The binder covers a largely helical surface of the CRISPR-associated protein Cas2, where acidic and basic side chains mingle with a few nonpolar ones, and extends onto the neighboring loops. It is an antibody Fv. Its residues are marked VH or VL and numbered sequentially along each chain, while unmarked residues belong to Cas2. Every structure and every effect on binding described here comes from computation, with nothing measured in an experiment.

Cas2 sequence: MFVSIALDPGSEERARELSNLLAQYGFEKIQRGLWESAIVSPATLSRVKRDLDRATDAFDRIRIYQFPLEGTLVLSTLKDKKWRRLVARGGQEKTISVQTTRIVKRK

Starting design, the first running best: VH: QVQLVQSGAEVKKPGASVKVSCKASGYTFTDSNINWVRQAPGQGLEWMGLIDAYSGETNYAQKLQGRVTMTTDTSTSTAYMELRSLRSDDTAVYYCARGLSRHEFDYWGQGTLVTVSS VL: DIQMTQSPSSLSASVGDRVTITCKASQNIYIFLGWYQQKPGKAPKRLIYSASSLESGVPSRFSGSGSGTEFTLTISNLQPEDFATYYCQQKFGKTSTFGQGTKLEIK

Predicted starting complex, target first:
Amino acid sequence: MFVSIALDPGSEERARELSNLLAQYGFEKIQRGLWESAIVSPATLSRVKRDLDRATDAFDRIRIYQFPLEGTLVLSTLKDKKWRRLVARGGQEKTISVQTTRIVKRK
Amino acid sequence: QVQLVQSGAEVKKPGASVKVSCKASGYTFTDSNINWVRQAPGQGLEWMGLIDAYSGETNYAQKLQGRVTMTTDTSTSTAYMELRSLRSDDTAVYYCARGLSRHEFDYWGQGTLVTVSS
Amino acid sequence: DIQMTQSPSSLSASVGDRVTITCKASQNIYIFLGWYQQKPGKAPKRLIYSASSLESGVPSRFSGSGSGTEFTLTISNLQPEDFATYYCQQKFGKTSTFGQGTKLEIK
């Protein structure tokens, strides 16, 4: 499954520690506080959740988005003042395609 | 300036209880965890447990479970550690330490000597 | 509880020397590790957090490294004020544990 993890750590020290933990599970830092992996098994996600629960307290906030592998996920990313469309496909496929999307101006 | 000021030294007999206080100042008390660490004479540091000053949630070292109670009084920004059924091997200096997240010990109290003797 | 095994238990060195102290954890603690210095009659002082991050005001001759189960504190160009007892501390999970300590003595 595709998994996106949003972190709001309670301290800068905790932020460093949680970043290291997620990196060891193969998550990539997409931007500050956002970590993603295109291939996560249910067993791996359970281990990640257990480690995050053990390593955090009430001053840390975490949100996890889990996307089924049987469909197409479309992501929009604003980078360098340009919108890009990223397409992630589920299952065992790791194909991501990039499509630039214009920002529509309003009068 | 962050400060943790502990209560004075105590002498106890085996079987008694002791309650050590730790008064915090210079920061928002409820934004922290208070940890308790002890050190027997000539020995290393032993983590005893913690209390979340906001929620009152506690976690105790397995060895001390059932003999220790940690509490806070948020109106006075004071943490307390009570150790019951004292034994001679509980003779130690007892420290409180603050952390903004669990198990972060960035500021320490001055220590409180508790002597348990027959 | 996670056990921390610290070595050596004592170490003799001269001013100007480079020394290394190690800690081993009984399980993966990622980088959830701190290093502390304690001088006689005083409370411990934190030197390093998150395995390798130096506390504010700590001299750069102190460095930490490692992740997972093995960690190292290195003190380069030893100074007279560095003769003290050093402890590692794991901070992963609900409970914390210290190593048994390393006493660094002047030769």
């Amino acid at each position: 499954m595709f998994v996106s993890i949003a972190l709001d750590p309670g301290s800068e020290e905790r932020a460093r520690e949680l970043s290291n933990l997620l990196a060891q599970y193969g998550f990539e830092k997409i931007q500050r506080g956002l970590w993603e992996s295109a291939i996560v098994s249910p067993a791996t996600l359970s281990r990640v959740k257990r480690d995050l629960d053990r390593a955090t307290d009430a001053f840390d906030r975490i949100r996890i988005y889990q996307f089924p592998l049987e469909g197409t996920l479309v992501l929009s990313t604003l980078k360098d003042k340009k919108w890009r469309r990223l397409v992630a496909r589920g299952g065992q496929e790791k194909t991501i395609s990039v499509q630039t999307t214009r920002i529509v101006k309003r009068k | 300036q962050v400060q943790l000021v502990q209560s004075g030294a105590e002498v106890k007999k085996p079987g008694a209880s002791v309650k050590v206080s730790c008064k915090a100042s210079g920061y928002t008390f409820t934004d922290s965890n208070i940890n308790w660490v002890r050190q027997a004479p000539g020995q290393g540091l032993e983590w005893m447990g913690l209390i979340d000053a906001y929620s009152g949630e506690t976690n105790y070292a397995q060895k001390l479970q059932g003999r220790v109670t940690m509490t806070t009084d948020t109106s006075t920004s004071t943490a307390y550690m009570e150790l019951r059924s004292l034994r001679s091997d509980d003779t130690a200096v007892y420290y409180c330490a603050r952390g903004l997240s669990r198990h972060e010990f960035d500021y320490w109290g001055q220590g409180t000597l508790v002597t348990v003797s027959s | 509880d996670i056990q921390m095994t610290q070595s050596p238990s004592s170490l003799s060195a001269s001013v100007g020397d480079r020394v290394t102290i190690t800690c081993k954890a009984s399980q993966n603690i990622y980088i959830f590790l701190g290093w502390y210095q304690q001088k006689p009659g005083k409370a411990p002082k934190r030197l390093i957090y998150s395995a390798s991050s130096l506390e504010s005001g700590v001299p750069s001759r102190f460095s930490g490294s490692g992740s997972g189960t093995e960690f190292t504190l290195t003190i380069s160009n030893l100074q007279p004020e560095d003769f003290a007892t050093y402890y590692c501390q794991q901070k992963f999970g609900k409970t914390s544990t210290f190593g048994q300590g390393t006493k660094l003595e002047i030769k």

What happens with asparagine in place of VL Ser50? This CDR-L2 serine lies against Arg16 and Glu17, hydrogen-bonding to Glu17 and the backbone of Glu13.

Result: The swap is predicted to be very harmful and is dropped. The variant cannot be placed on Cas2 with confidence, perhaps because asparagine is too large for a spot so near the helix.

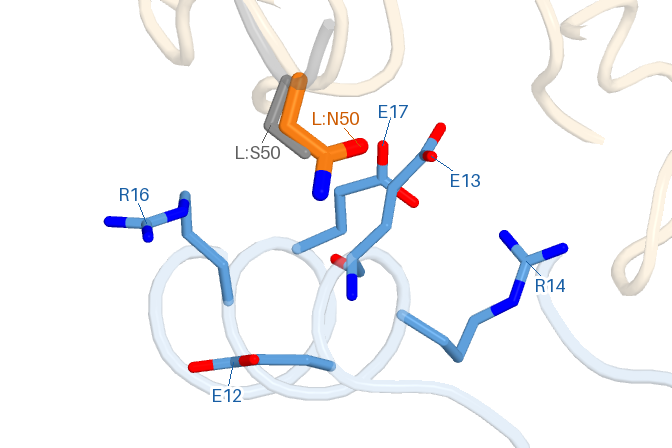
Asparagine (orange) in place of VL Ser50 (gray) is overlaid on the earlier pose, with Cas2 Glu13, Arg16 and Glu17 in blue. Here and below, any dashes link polar atoms that lie close in one sampled model; the discussion ignores those that don't recur across predictions.

How does arginine fare in place of VH Asn33, a CDR-H1 residue that only grazes Asp57 and Phe59?

Result: It comes out ahead in the prediction, giving a new running best. Arginine forms a salt bridge with Asp57 and rests on Phe59, so fuller contact with this loop probably explains the gain.

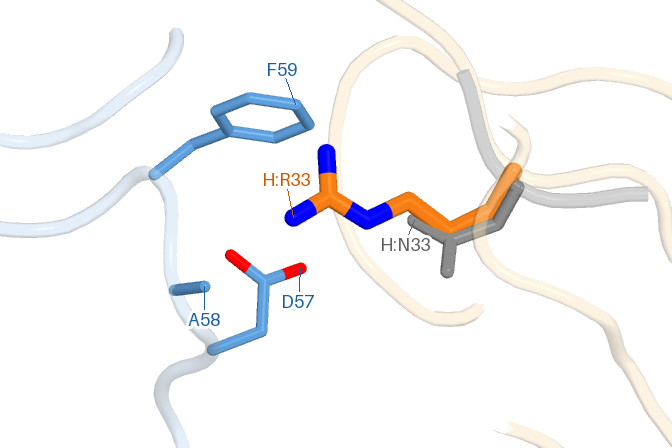
Arginine in place of VH Asn33 is shown with Asp57 and Phe59.

What follows from serine in place of VL Tyr30, arginine in place of VL Tyr49 and glycine in place of VL Ser50? The first tyrosine lies on Leu21 and Gln24 and hydrogen-bonds to Asp51, the second touches Glu13, and the original serine bonds to Glu17.

Result: The combination is expected to hurt badly and is discarded. No reliable pose emerges. Losing both rings and a hydrogen-bonding serine may leave too little grip on the helices, but the blame cannot be apportioned.

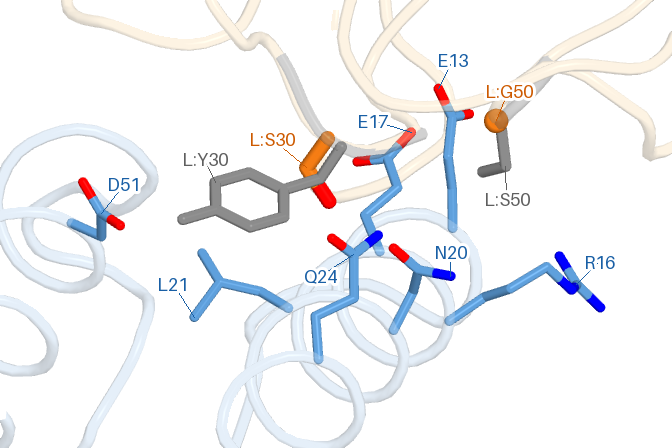
Serine and glycine in place of VL Tyr30 and VL Ser50 are overlaid on the earlier pose near Glu17, Leu21 and Asp51.

What about alanine in place of VH Ser32, arginine in place of VH Ser101 and glutamine in place of VH Arg102? VH Ser32 has no lasting contact. In CDR-H3, VH Ser101 skims Ser11, Arg14 and Asp57, while VH Arg102 hydrogen-bonds to the Arg54 and Thr56 backbones and holds its positive charge near Arg14.

Result: The set is computed to be favorable and is carried forward. The new arginine bonds to the Gly10 backbone and leans on Phe59, and the glutamine's backbone retains bonds to Arg14 and Asp57. Added loop contact and reduced repulsion may both contribute.

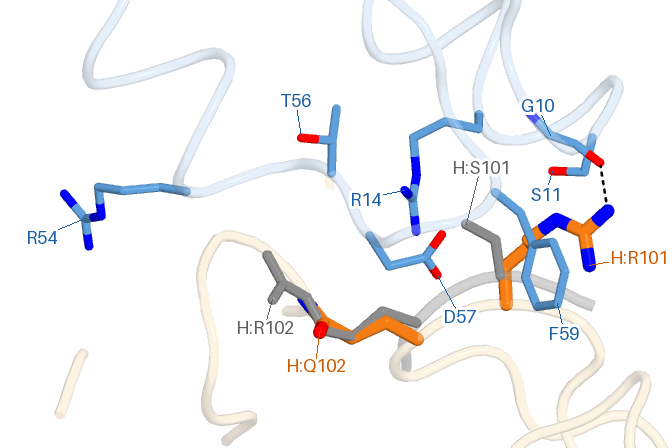
Arginine and glutamine in place of VH Ser101 and VH Arg102 appear with Gly10, Arg14, Asp57 and Phe59.

What does tyrosine do in place of VL Ser50, which sits against Arg16 and bonds to Glu17?

Result: It is predicted to diminish binding sharply, and the running best stands. As with asparagine, the pose is uncertain, which suggests little room for anything larger than serine.

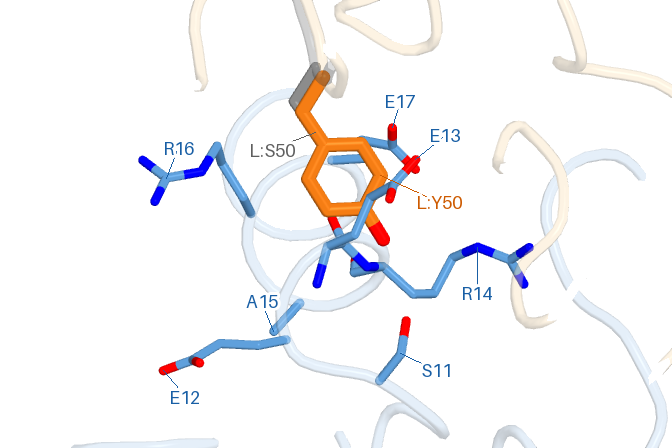
Tyrosine in place of VL Ser50 is overlaid on the earlier pose beside Glu13, Arg16 and Glu17.

How does leucine perform in place of VL Tyr49, a framework residue resting on Glu13?

Result: This variant comes out behind in the prediction and is set aside. Leucine still touches Glu13, and VL Ser50 gains a hydrogen bond there, but the salt bridge from VL Arg46 to Glu13 disappears. The ring may help hold that pair together.

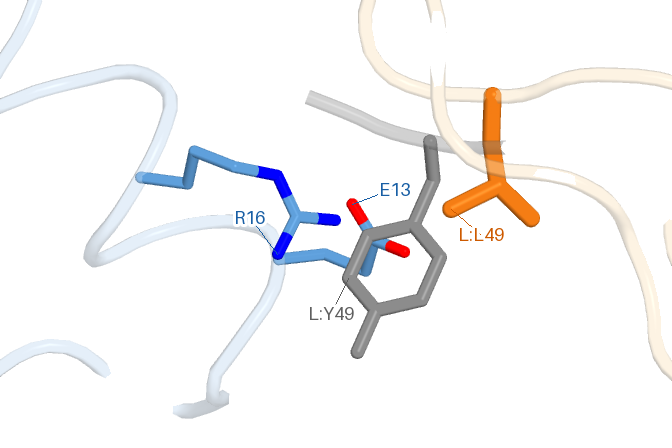
Leucine in place of VL Tyr49 is drawn with Glu13 and Arg16.

What comes of asparagine in place of VH Asp52 and glutamate in place of VL Gln27? The CDR-H2 aspartate makes no consistent contact, and the CDR-L1 glutamine hydrogen-bonds to Arg54.

Result: The pair is predicted to boost binding and joins the running best. Asparagine bonds to Asp57 and touches Phe59, while glutamate forms a salt bridge with Arg54. Both plausibly improve the charge match, though neither is tested alone.

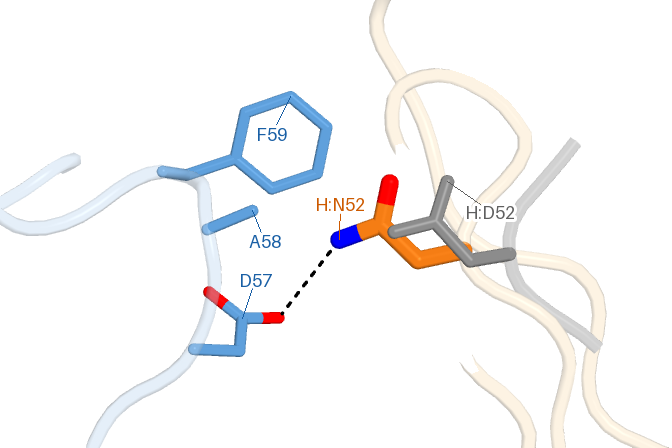
Asparagine in place of VH Asp52 appears with Asp57 and Phe59.

What is the effect of glutamine in place of VH Arg33, arginine in place of VH Gln102 and proline in place of VH His103? VH Arg33 pairs with Asp57 and touches Phe59 near the like-charged Arg14. VH Gln102 now only brushes Ser11 and Glu13, and the histidine has no regular partner.

Result: The swaps are predicted to be harmless but bring no gain, so they are not kept. Glutamine hydrogen-bonds to Asp57 as VH Asn52 loses its bond there, arginine skims the loop around Gly10, and proline engages nothing steadily. Relief of repulsion may offset the lost contacts.

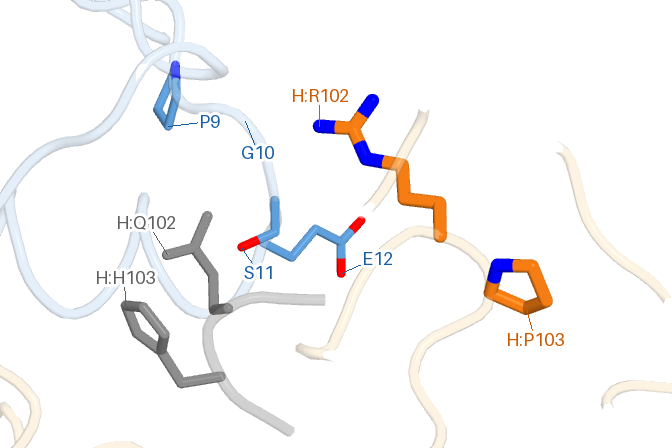
Arginine and proline in place of VH Gln102 and VH His103 are shown near Gly10 and Ser11, with the old binder overlaid on the new pose.

How does a variant fare with aspartate in place of VH His103 and asparagine in place of VL Ile31? The histidine lacks stable contacts, whereas the CDR-L1 isoleucine lies across Arg16, Glu17 and Asn20.

Result: It is computed to be unfavorable and is dropped. Aspartate brings negative charge near Glu13, and asparagine loses touch with Arg16. Either could account for the decline.

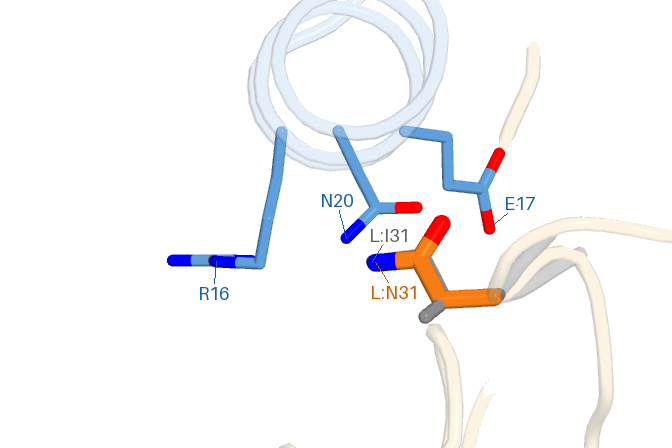
Asparagine in place of VL Ile31 is drawn with Arg16, Glu17 and Asn20.

What happens with glutamine in place of VH Glu104 and lysine in place of VL Phe32? The glutamate sits near the similarly charged Glu13, and the CDR-L1 ring covers Glu17 and Ala55.

Result: The variant falls far behind in the prediction, leaving the running best unchanged. Glutamine hardly reaches Glu13. Lysine gains a salt bridge to Glu17 and a bond to the Ala55 backbone but approaches Arg14, and VH Asn52 loses its contacts. Repulsion and the cost of burying a charge may outweigh the new bonds.

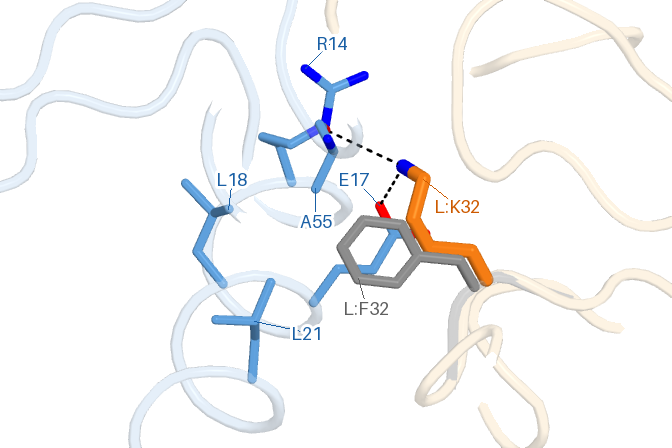
Lysine in place of VL Phe32 is shown among Arg14, Glu17, Leu21 and Ala55.

What does asparagine do on its own in place of VL Ile31, the residue spanning Arg16, Glu17 and Asn20?

Result: This swap is expected to hurt even alone and is not adopted. Contact with Arg16 is again lost, and new hydrogen bonds, from the asparagine's backbone to Asn20 and from VL Ser67 to Gln24, do not compensate. Isoleucine probably fits better against the carbon-rich stems of the helix side chains.

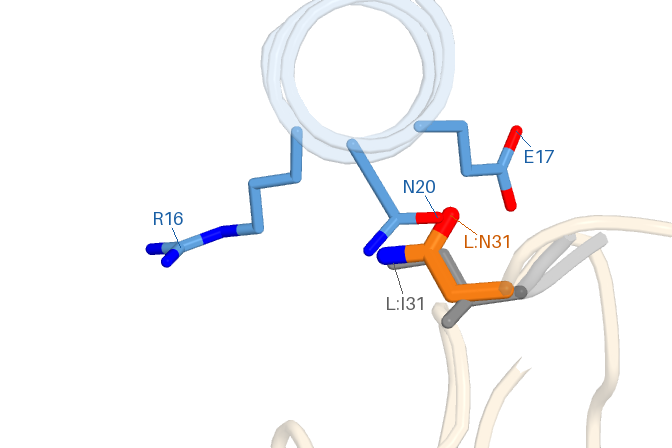
Asparagine in place of VL Ile31 appears beside Arg16, Glu17 and Asn20.

What about isoleucine in place of VH Arg33 and serine in place of VH Gln102? The arginine engages Asp57 and Phe59 close to Arg14, and the glutamine lightly meets Ser11 and Glu13.

Result: Together they are predicted to be helpful, and the variant becomes the running best. Isoleucine nestles against Asp57 and Phe59, while serine just reaches Arg14 and Asp57. Covering the loop without repelling Arg14 may be worth more than the lost salt bridge and the lost bond from VH Asn52, although serine's share is unknown.

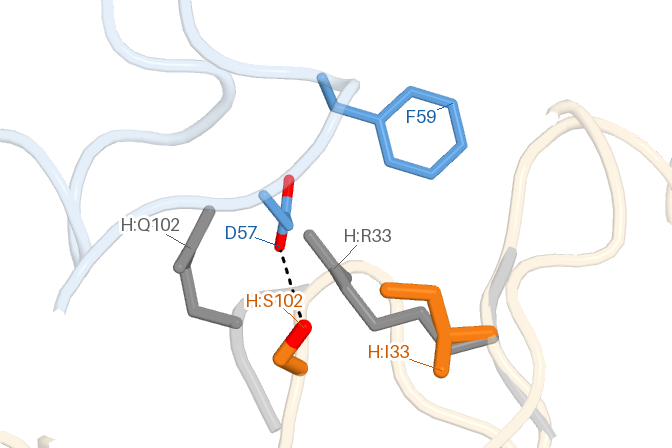
Isoleucine and serine in place of VH Arg33 and VH Gln102 are shown with Asp57 and Phe59, the old binder overlaid on the new pose.

How does lysine serve in place of VH Arg101, which bonds to the Gly10 backbone and rests on Phe59?

Result: The two come out about level in the prediction, so arginine stays. Lysine also touches Phe59, and its backbone bonds to Ser11, suggesting that either long, basic side chain fits.

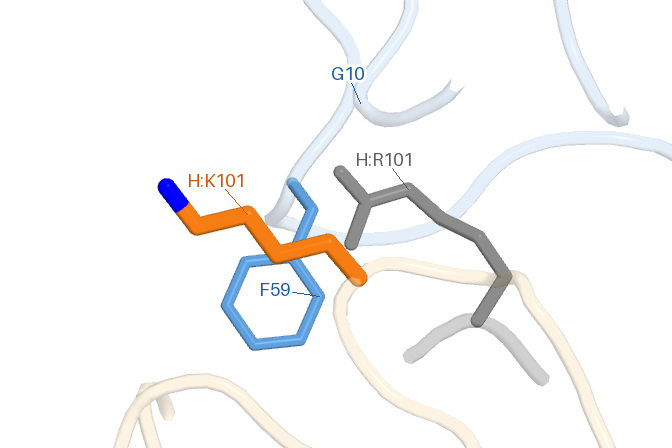
Lysine in place of VH Arg101 is drawn with Gly10 and Phe59, the old binder overlaid on the new pose.

What follows from histidine in place of VL Tyr30 and glycine in place of VL Ser50? The tyrosine covers Leu21 and Gln24 and bonds to Asp51, while the serine touches Arg16 and bonds to Glu17.

Result: The pair is predicted to diminish binding greatly and is rejected. Histidine keeps Leu21 and Gln24 but loses Asp51, and glycine scarcely meets Glu17. The missing hydrogen bonds to these acids are a likely cause.

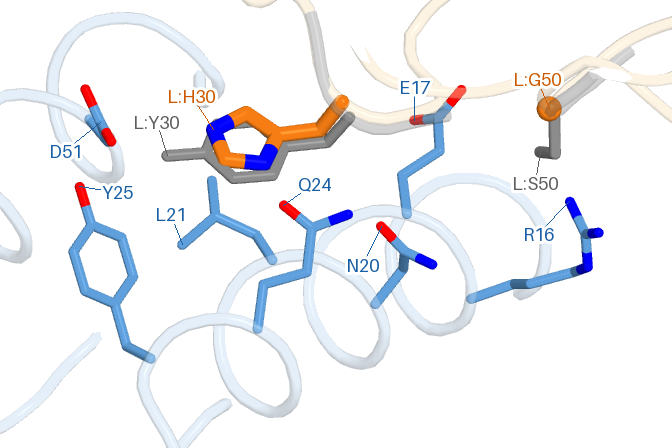
Histidine and glycine in place of VL Tyr30 and VL Ser50 appear with Glu17, Leu21, Gln24 and Asp51.

What comes of arginine in place of VH Ile33, glycine in place of VL Ser50 and tyrosine in place of VL Gly93? The isoleucine lies on Asp57 and Phe59, the serine bonds to Glu17, and the CDR-L3 glycine grazes Arg54.

Result: This variant is computed to be strongly unfavorable and is not kept. Arginine regains the Asp57 salt bridge along with its proximity to Arg14, and tyrosine leans on Arg54. Glycine gives up the Glu17 bond, VL Lys94 loses contacts with Asp53, and VH Arg101 loses its bond to Gly10. Every variant with glycine at VL position 50 fares poorly, which casts suspicion on it without isolating it.

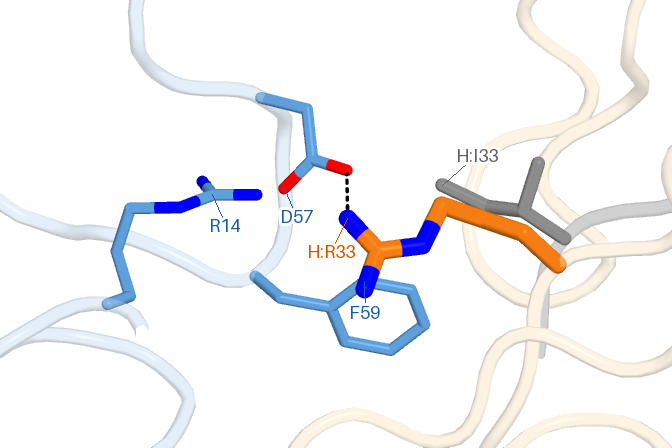
Arginine in place of VH Ile33 is shown with Arg14, Asp57 and Phe59.

The best design overall carries VH Ala32, VH Ile33, VH Asn52, VH Arg101, VH Ser102 and VL Glu27. It comes out far ahead of the start in the prediction, with a confidently modelled interface.

Final design: VH: QVQLVQSGAEVKKPGASVKVSCKASGYTFTDAIINWVRQAPGQGLEWMGLINAYSGETNYAQKLQGRVTMTTDTSTSTAYMELRSLRSDDTAVYYCARGLRSHEFDYWGQGTLVTVSS VL: DIQMTQSPSSLSASVGDRVTITCKASENIYIFLGWYQQKPGKAPKRLIYSASSLESGVPSRFSGSGSGTEFTLTISNLQPEDFATYYCQQKFGKTSTFGQGTKLEIK

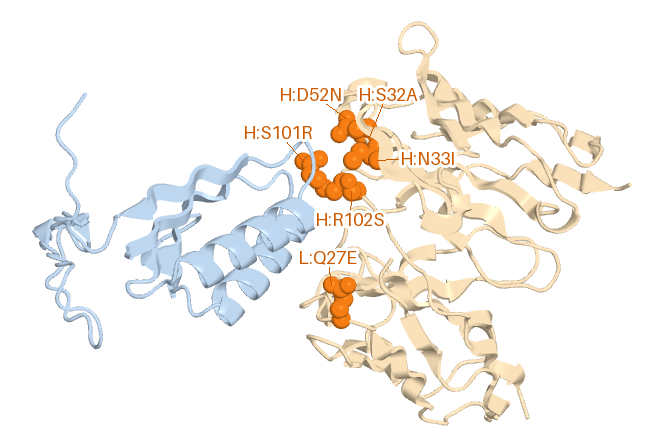
The whole final complex shows Cas2 in pale blue and the binder in pale orange, with side chains that differ from the start as orange spheres.

On the Cas2 helices, the predictions favor preserving the close fit of VL: a small hydrogen-bonding serine at position 50, nonpolar isoleucine at 31 and tyrosine at 49. Combined swaps also support keeping the aromatic VL Tyr30 and VL Phe32. Opposite charges meet around this core, with VL Arg46 on Glu13, VL Lys91 on Glu13 and Glu17, VL Glu27 on Arg54 and VL Lys94 on Asp53.

Over the loop bearing Asp57 and Phe59, the predictions favor a VH side chain at position 33 that makes close contact and need not be charged, probably a neutral amide at VH position 52, and arginine or lysine at VH position 101. They argue against enlarging VL Ser50 or making VL Ile31 polar and, less directly, against giving up the hydrogen bonds to Glu17 and Asp51 or adding like charges beside Arg14 and Glu13.